The target is holo-ACP synthase: MPESIIKGHGLDIVDVDEFATLFSGEKITFLSRYFTEKELSATPNDQRRFSRLAGRFAAKEATLKALMTAWGDGVSFTDVEILNHSTGAPWVRLHRKLDALAKDKGISEFHISISHTEKLAVASSIAISAS

The starting nanobody, numbered sequentially along its chain, is: QVQLVESGGGSVQPGGSLRLSCVVSGYTISGFRIGWFRQVPGKGLEWVSGIVGSDGTTYYADSVKGRFTISQDNAKNTVYLQMNSLKPEDTAMYYCAAVPEYSRYKFIFQYWGKGTQVTVSS

Structure prediction before any mutation:
């Protein structure tokens, strides 16, 4: 059995309607402050866009909780990027200070799961050490 | 109805200085955590500096330590970013952002300004 040690766990729940109000009207331009262009282009621009983005938002929060990050650690929400494998399964890419922090804590990967309805998005993130 | 309005951007030569202002309306800055972020087109948003409105505690990215100073003026409900010894790599759109200290979202800023451009070039 490979020796994987859980280094942290995060869970987050997002109200989709509350999340969508952050971007209502002229505030739609604020999406780029939370999501990379890659994340936005990968999300279809249809009626389910905000439930899917809320899912990614929840995954970012869950991952930050799994890292046990604090305010003042210099974190931007685009520093935790939620991407998809060709299979559709989500995975996490970290940037800048977050990438360094995860490496410093001995974390090699995150296992994330995202689920959502029209009303709620939920995500779990488990930080794993390779050895 | 919280609004943040940045100002003070502009063009300067390397080694120059600029002072950015973030005027907040609709809520007192003493109840917010307030940050400055910057973005170069095609790149992700980079955190620059932050201040805790209730006690004035300040934080800086390594890339700006010793050159930038964040401060607050509660009477004007304004946060400032004094930028000294500017370098071409400081060229970006600068945004201020705020989140109430009681917010469940520890790392998300709920309110953003529209930004002010800083350009450092000869």
């Amino acid at each position: 059995m490979p020796e994987s040690i859980i280094k942290g766990h995060g869970l987050d729940i997002v109200d989709v309607d509350e999340f969508a109000t952050l971007f209502s009207g002229e505030k739609i331009t604020f999406l780029s402050r939370y999501f990379t262009e890659k994340e936005l282009s990968a999300t279809p621009n249809d009626q389910r866009r905000f439930s899917r983005l809320a899912g990614r938002f929840a995954a970012k929060e869950a991952t930050l909780k799994a890292l046990m990050t604090a305010w003042g650690d210099g974190v931007s929400f685009t520093d935790v990027e939620i991407l998809n494998h060709s299979t559709g399964a989500p995975w996490v890419r970290l940037h800048r200070k977050l990438d360094a922090l995860a490496k410093d804590k001995g974390i090699s990967e995150f296992h994330i799961s995202i689920s959502h309805t029209e009303k709620l998005a939920v995500a779990s993130s488990i930080a794993i050490s390779a050895s | 109805q919280v609004q943040l309005v940045e100002s003070g951007g502009g063009s300067v030569q390397p080694g120059g200085s600029l002072r950015l202002s973030c005027v907040v309306s609709g809520y007192t800055i003493s109840g917010f955590r307030i940050g400055w972020f910057r973005q170069v087109p095609g790149k992700g948003l980079e955190w620059v500096s932050g201040i805790v409105g209730s006690d004035g505690t300040t934080y800086y990215a390594d890339s700006v330590k010793g050159r930038f100073t964040i401060s607050q003026d509660n009477a004007k409900n304004t946060v400032y970013l004094q930028m000294n010894s500017l370098k071409p790599e400081d060229t970006a759109m600068y945004y201020c952002a705020a989140v109430p200290e009681y917010s469940r979202y520890k790392f998300i800023f709920q309110y953003w300004g529209k930004g002010t451009q800083v350009t450092v070039s000869s």

All structures and binding outcomes here are computed predictions, and none has been checked by experiment.

## Design 1: Arg33Tyr/Tyr59Gly/Tyr105Lys

The predicted outcome of Arg33Tyr/Tyr59Gly/Tyr105Lys is a large loss of binding against the template, meaning the best design so far (here, the starting nanobody). In the template, binder Arg33 in CDR1 and Tyr59 in CDR2 both rest against target Trp71, while Tyr105 in CDR3 meets target Phe57. The variant cannot be placed reliably on the target, and with three contact residues changed together, no single mutation can be blamed.

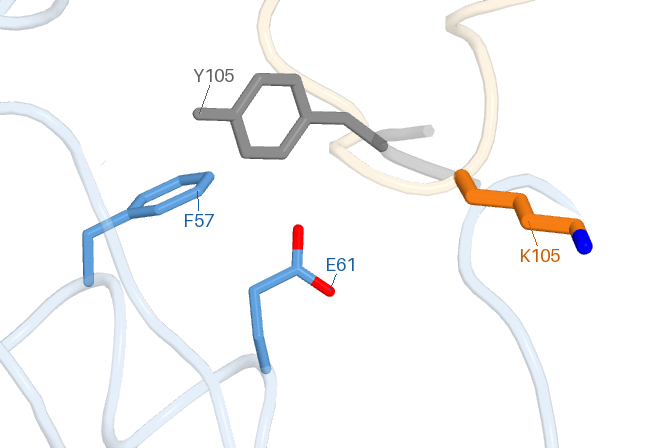
Tyr105Lys, with the old side chain in gray, the new one in orange, and target Phe57 and Glu61 in blue. Only one of the repeated predictions is pictured each time, with dashes for its possible hydrogen bonds; the discussion ignores those that don't recur across predictions.

## Design 2: Arg33Tyr/Lys106Pro

With Arg33Tyr/Lys106Pro, the binder is predicted to end up binding far worse. Binder Arg33 lies against target Trp71, which Lys106 in CDR3 only grazes. The variant has no dependable pose. Losing the arginine could be responsible, as could proline's restriction of the loop backbone.

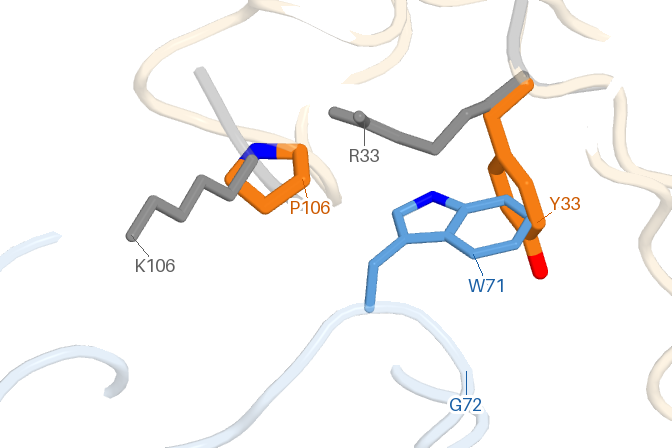
Arg33Tyr/Lys106Pro laid onto the template's pose, beside target Trp71 and Gly72.

## Design 3: Val52Lys/Phe107Arg

The modelled interface after Val52Lys/Phe107Arg is plausibly more stable, and this becomes the template. Binder Phe107 in CDR3 sits among target Leu64, Thr69, Ala70, Trp71 and Phe77. Arginine keeps the Trp71 and Phe77 contacts, and adds a salt bridge to target Glu61 and a hydrogen bond to the Ala70 backbone. In CDR2, Lys52 only brushes target Trp71, where valine packs properly.

Elsewhere, binder Tyr105 and Ile108 gain contacts with target Leu22 and Phe23 respectively, while binder Trp112 loses its hold on target Tyr34. The new polar bonds at 107 are the likeliest source of the gain, though the two mutations are not separated.

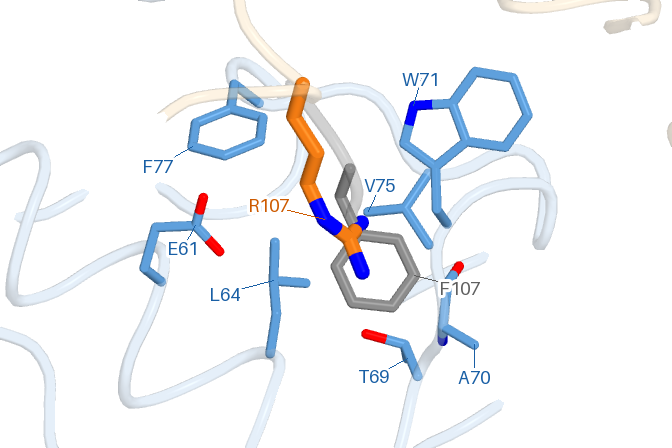
Phe107Arg among target Glu61, Leu64, Thr69, Ala70, Trp71 and Phe77.

## Design 4: Tyr105Val/Arg107Leu/Ile108Gln

For Tyr105Val/Arg107Leu/Ile108Gln, the computed call is greatly weakened binding, with no trustworthy pose. In the template, binder Tyr105 covers target Val14, Glu18, Leu22 and Phe57, and Arg107 pairs with target Glu61. Binder Ile108 occupies a greasy patch that includes target Leu22, Tyr34 and Phe57. The mutations remove a ring, delete a charge and put an amide in that patch, any of which could hurt.

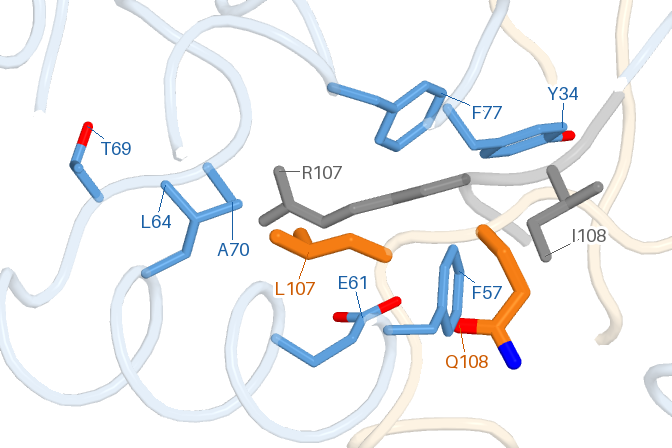
Arg107Leu and Ile108Gln near target Tyr34, Phe57, Glu61, Leu64 and Phe77.

## Design 5: Tyr105Arg

The Tyr105Arg variant, set against the template, is a stronger predicted binder and is carried forward. It gives up the tyrosine's packing and its hydrogen bond to the backbone of target Asp15. In return, arginine forms salt bridges with target Asp12 and Glu61 and a hydrogen bond to the backbone of target Ile13. With two carboxylates in reach, this site apparently suits a long cation better than an aromatic ring.

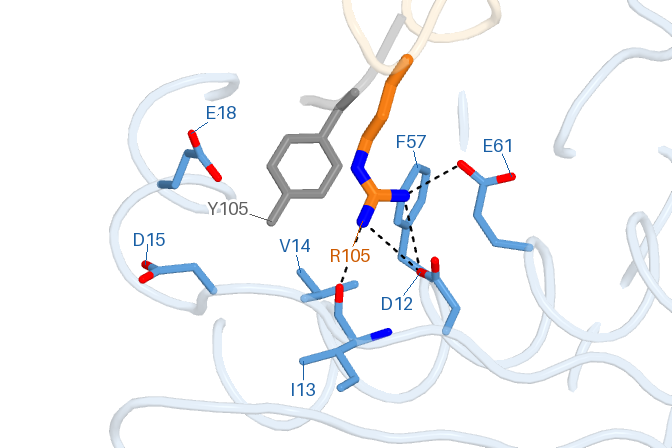
Tyr105Arg with target Asp12, Ile13, Val14, Asp15, Phe57 and Glu61.

## Design 6: Arg107Leu

The outcome of Arg107Leu is a large loss of predicted binding. In the current template, binder Arg107 lies against target Leu64, Thr69 and Phe77, and hydrogen bonds to the Thr69 side chain and the backbones of Thr69 and Ala70. Leucine touches target Leu64 and Trp71 but makes none of those bonds. Hydrophobic contact alone seems a poor substitute for a polar tip that reaches this target loop.

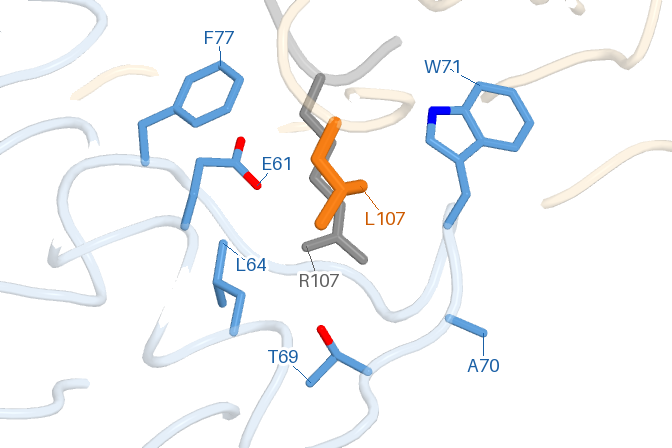
Arg107Leu beside target Leu64, Thr69, Ala70, Trp71 and Phe77.

## Design 7: Arg105Lys

As for Arg105Lys, the binder is expected to bind worse. Lysine keeps the salt bridge to target Asp12 and the hydrogen bond to the Ile13 backbone, but loses target Glu61. The charge is unchanged, so geometry probably matters: arginine's broad guanidinium group can span both acids, while lysine's single amine serves only one here.

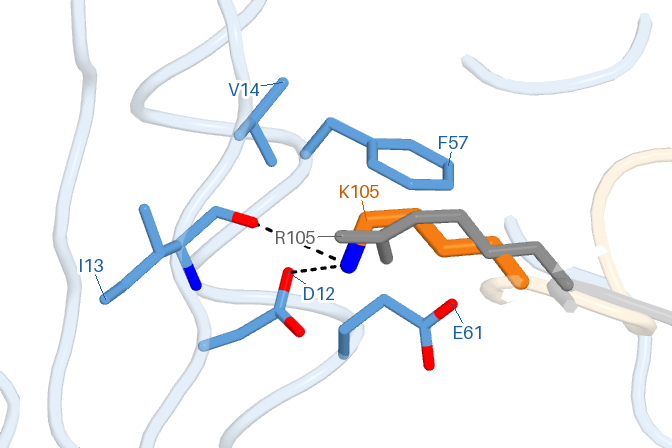
Arg105Lys with target Asp12, Ile13 and Glu61.

## Design 8: Tyr59Asn/Lys106Tyr/Phe109Lys

The interface after Tyr59Asn/Lys106Tyr/Phe109Lys is predicted to be far less stable. All three original binder residues engage target Trp71, Tyr59 and Phe109 by packing and Lys106 through a backbone hydrogen bond. No convincing pose emerges for the variant. Stripping two aromatic neighbours from the tryptophan is a reasonable explanation, but the individual effects are unknown.

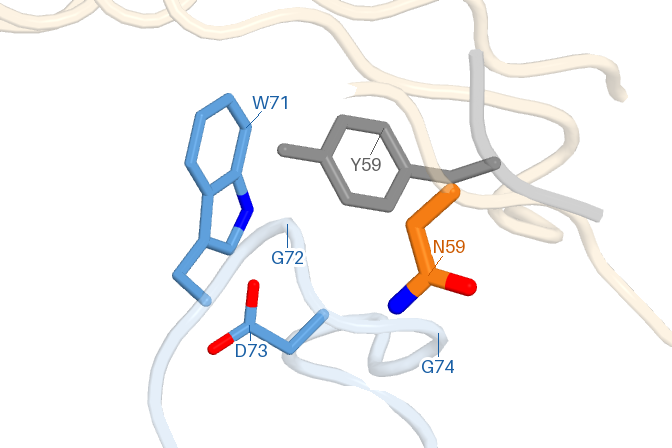
Tyr59Asn next to target Trp71, Gly72, Asp73 and Gly74.

## Design 9: Ile34Asn/Gly50Ser

Ile34Asn/Gly50Ser weakens computed binding relative to the template. Binder Ile34 in CDR1 and Gly50 in CDR2 each make only glancing contact with target Trp71. Asn34 has no persistent partner on the target, and Ser50 picks up target Asp73. Meanwhile, binder Arg33 and Tyr59 lose their packing on Trp71, and Lys106 loses its hydrogen bond to it. The damage may therefore be indirect, through disturbed neighbours.

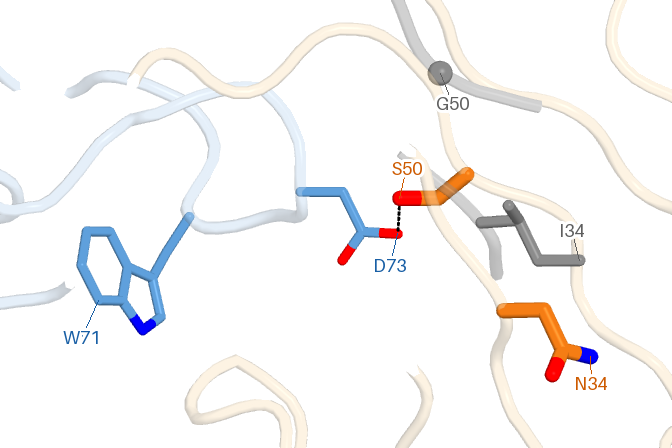
Ile34Asn/Gly50Ser with target Trp71 and Asp73.

## Design 10: Lys52Val/Tyr102Ser/Ile108Val

The Lys52Val/Tyr102Ser/Ile108Val variant is modelled as a stronger binder than the template and replaces it. Returning binder position 52 to valine restores packing against target Trp71. Val108 keeps isoleucine's contacts with target Leu22, Tyr34 and Phe57 and adds Phe77. Position 102 in CDR3 makes no lasting target contact as either residue. Better packing at 52 or 108 could explain the gain, but neither is isolated.

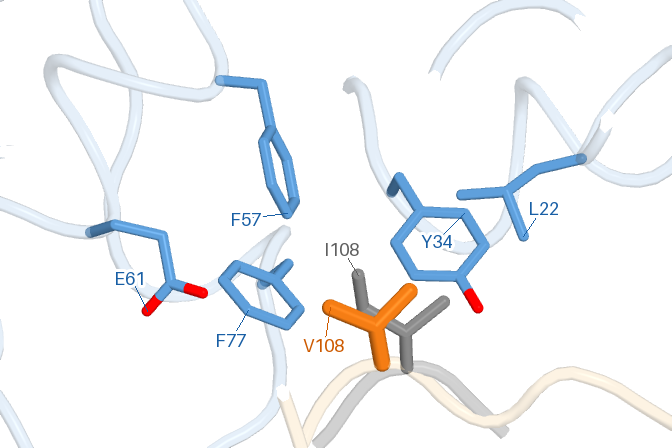
Ile108Val among target Leu22, Tyr34, Phe57 and Phe77.

## Design 11: Arg107Lys

The outcome of Arg107Lys is a gain in predicted binding, so lysine joins the template. It keeps the hydrogen bond to the backbone of target Thr69 but loses the one to its side chain. Its packing shifts from target Leu64 and Phe77 to Thr69, Ala70 and Trp71, and binder Trp112 regains its hydrogen bond to target Tyr34. The slimmer cation may fit this loop better while still offering a donor.

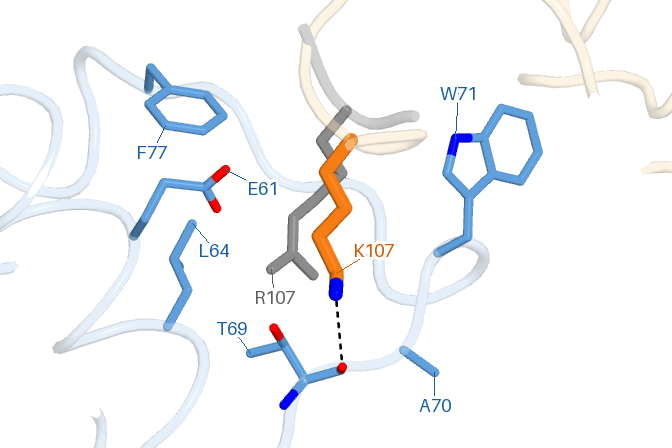
Arg107Lys beside target Leu64, Thr69, Ala70, Trp71 and Phe77.

## Design 12: Gly50Leu

With Gly50Leu, the binder ends up binding far worse in the prediction. Binder Gly50 sits just within reach of target Trp71, and the leucine variant finds no reliable placement. A light contact does not necessarily mean spare room: the absence of a side chain may be what lets the tryptophan settle in.

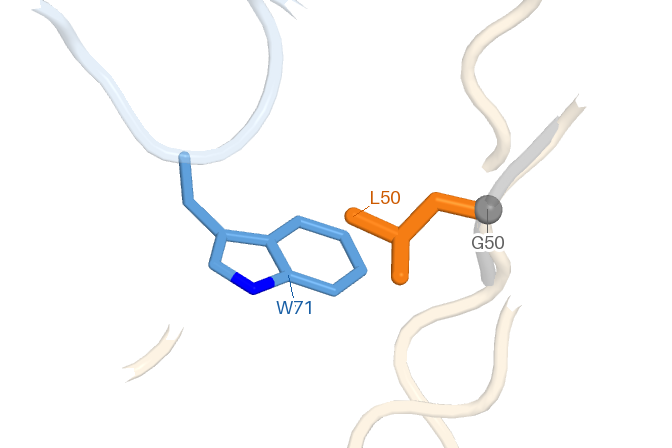
Gly50Leu overlaid on the template's pose, with target Trp71.

## Design 13: Phe109Gly

After Phe109Gly, the modelled interface is plausibly much less stable, and the pose is uncertain. Binder Phe109 in CDR3 presses its ring against target Trp71 while its backbone hydrogen bonds to target Tyr34. Glycine could in principle keep that bond, but it removes the ring and probably loosens the loop.

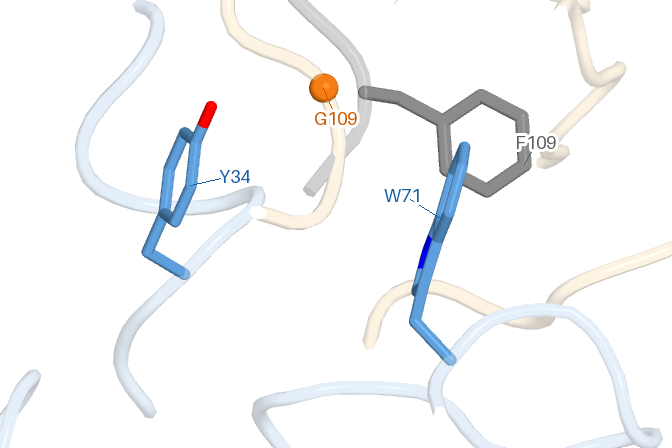
Phe109Gly with target Tyr34 and Trp71.

## Design 14: Gly50Tyr

The computed call for Gly50Tyr is sharply weakened binding. A large ring replaces the binder glycine that skims target Trp71, and no credible complex results. Leucine and tyrosine both do badly alone, and serine appears in a losing pair, which suggests there is little space for a side chain here.

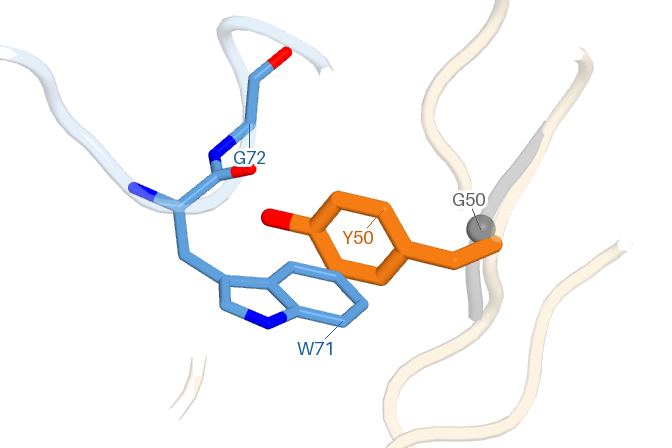
Gly50Tyr laid onto the template's pose, near target Trp71 and Gly72.

## Design 15: Tyr59His

Set against the template, Tyr59His is a much weaker predicted binder. Binder Tyr59 lies across target Trp71 and Gly72, and the variant has no well-defined pose to compare. Histidine is aromatic too, but smaller and more polar, so the site may need tyrosine's broader face.

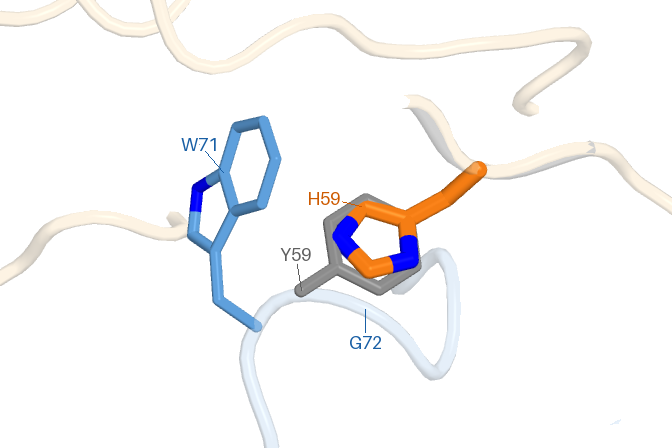
Tyr59His overlaid on the template's pose, with target Trp71 and Gly72.

## Design 16: Arg33Gln

The expected outcome of Arg33Gln is a large loss of binding. Binder Arg33 leans on target Trp71 without forming a salt bridge to the target, and the glutamine variant cannot be positioned with confidence. Arginine against an indole ring can provide a cation–π interaction, which a shorter, neutral amide would lose.

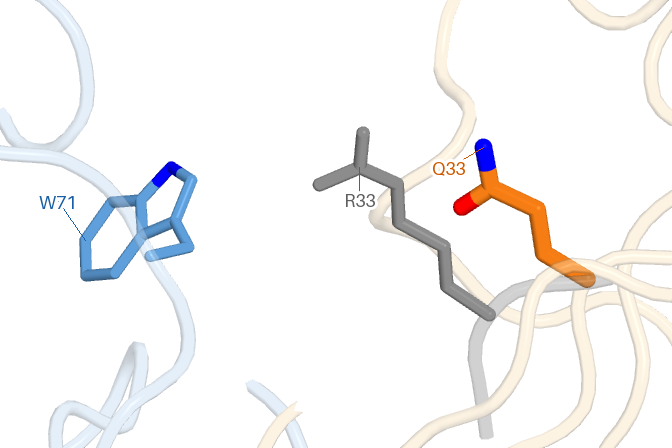
Arg33Gln beside target Trp71.

## Design 17: Arg33Tyr

As for Arg33Tyr alone, the binder is predicted to bind far worse, again without a settled pose. A ring apparently cannot replace binder Arg33 against target Trp71, consistent with a need for arginine's charge or shape. This mutation may also account for designs 1 and 2, although their template differs.

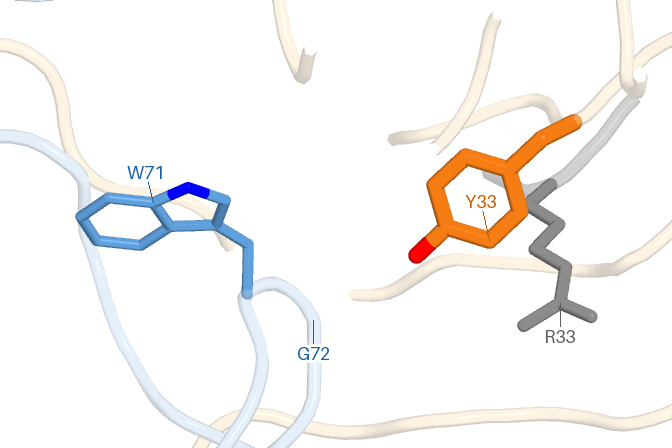
Arg33Tyr with target Trp71 and Gly72.

## Design 18: Arg33Met/Val52Tyr/Val108Ile

The interface after Arg33Met/Val52Tyr/Val108Ile is computed to be far less stable. Neither Met33 nor Tyr52 maintains its predecessor's contact with target Trp71, and binder Tyr59 and Lys106 lose their interactions with it too. Binder Ile108 keeps target Tyr34 and Phe57, trading Phe77 for Phe19 and Leu22. Since earlier templates tolerate isoleucine there, the disruption around Trp71 is the likelier cause.

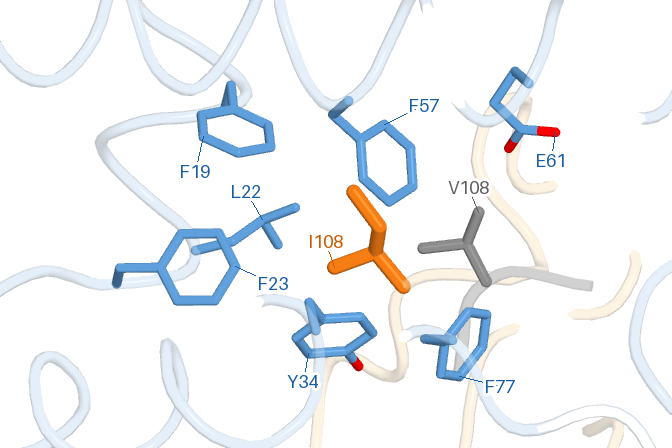
Val108Ile among target Phe19, Leu22, Tyr34, Phe57 and Phe77.

## What the predictions favor

The best overall is design 11, which carries Tyr102Ser/Tyr105Arg/Phe107Lys/Ile108Val. It has a confidently modelled interface and is predicted to bind far better than the starting nanobody.

Its sequence is: QVQLVESGGGSVQPGGSLRLSCVVSGYTISGFRIGWFRQVPGKGLEWVSGIVGSDGTTYYADSVKGRFTISQDNAKNTVYLQMNSLKPEDTAMYYCAAVPESSRRKKVFQYWGKGTQVTVSS

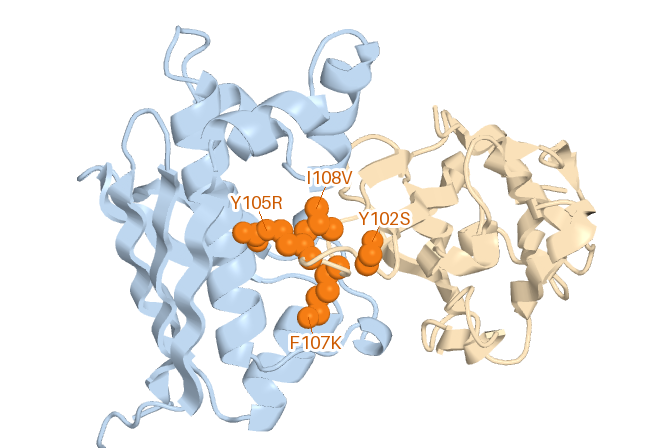
The final complex, with the target in pale blue, the binder in pale orange and the side chains that differ from the start as orange spheres.

Above all, the predictions favor an intact cradle for target Trp71, formed by binder Arg33, Val52, Tyr59 and Phe109 and the backbone of Lys106, with glycine at 50. The binder's framework also contributes contacts that no mutation tests: Leu45 hydrogen bonds through its backbone to target Ser76 and Thr78, and Trp112 meets target Phe30, Arg33 and Tyr34.

In CDR3, they favor two different cations. Arginine suits 105, where it bridges target Asp12 and Glu61, while lysine does best at 107, where it bonds to the backbone of target Thr69. Position 108 appears to suit a branched hydrophobic residue against target Tyr34 and Phe57, although the benefit of valine there, like that of serine at 102, is never isolated.

The changes to avoid in the binder are bulk at 50, a purely hydrophobic residue at 107, replacement of Arg33, and smaller side chains at 59 or 109. Even conservative swaps need checking site by site, since arginine to lysine raises predicted binding at 107 and lowers it at 105.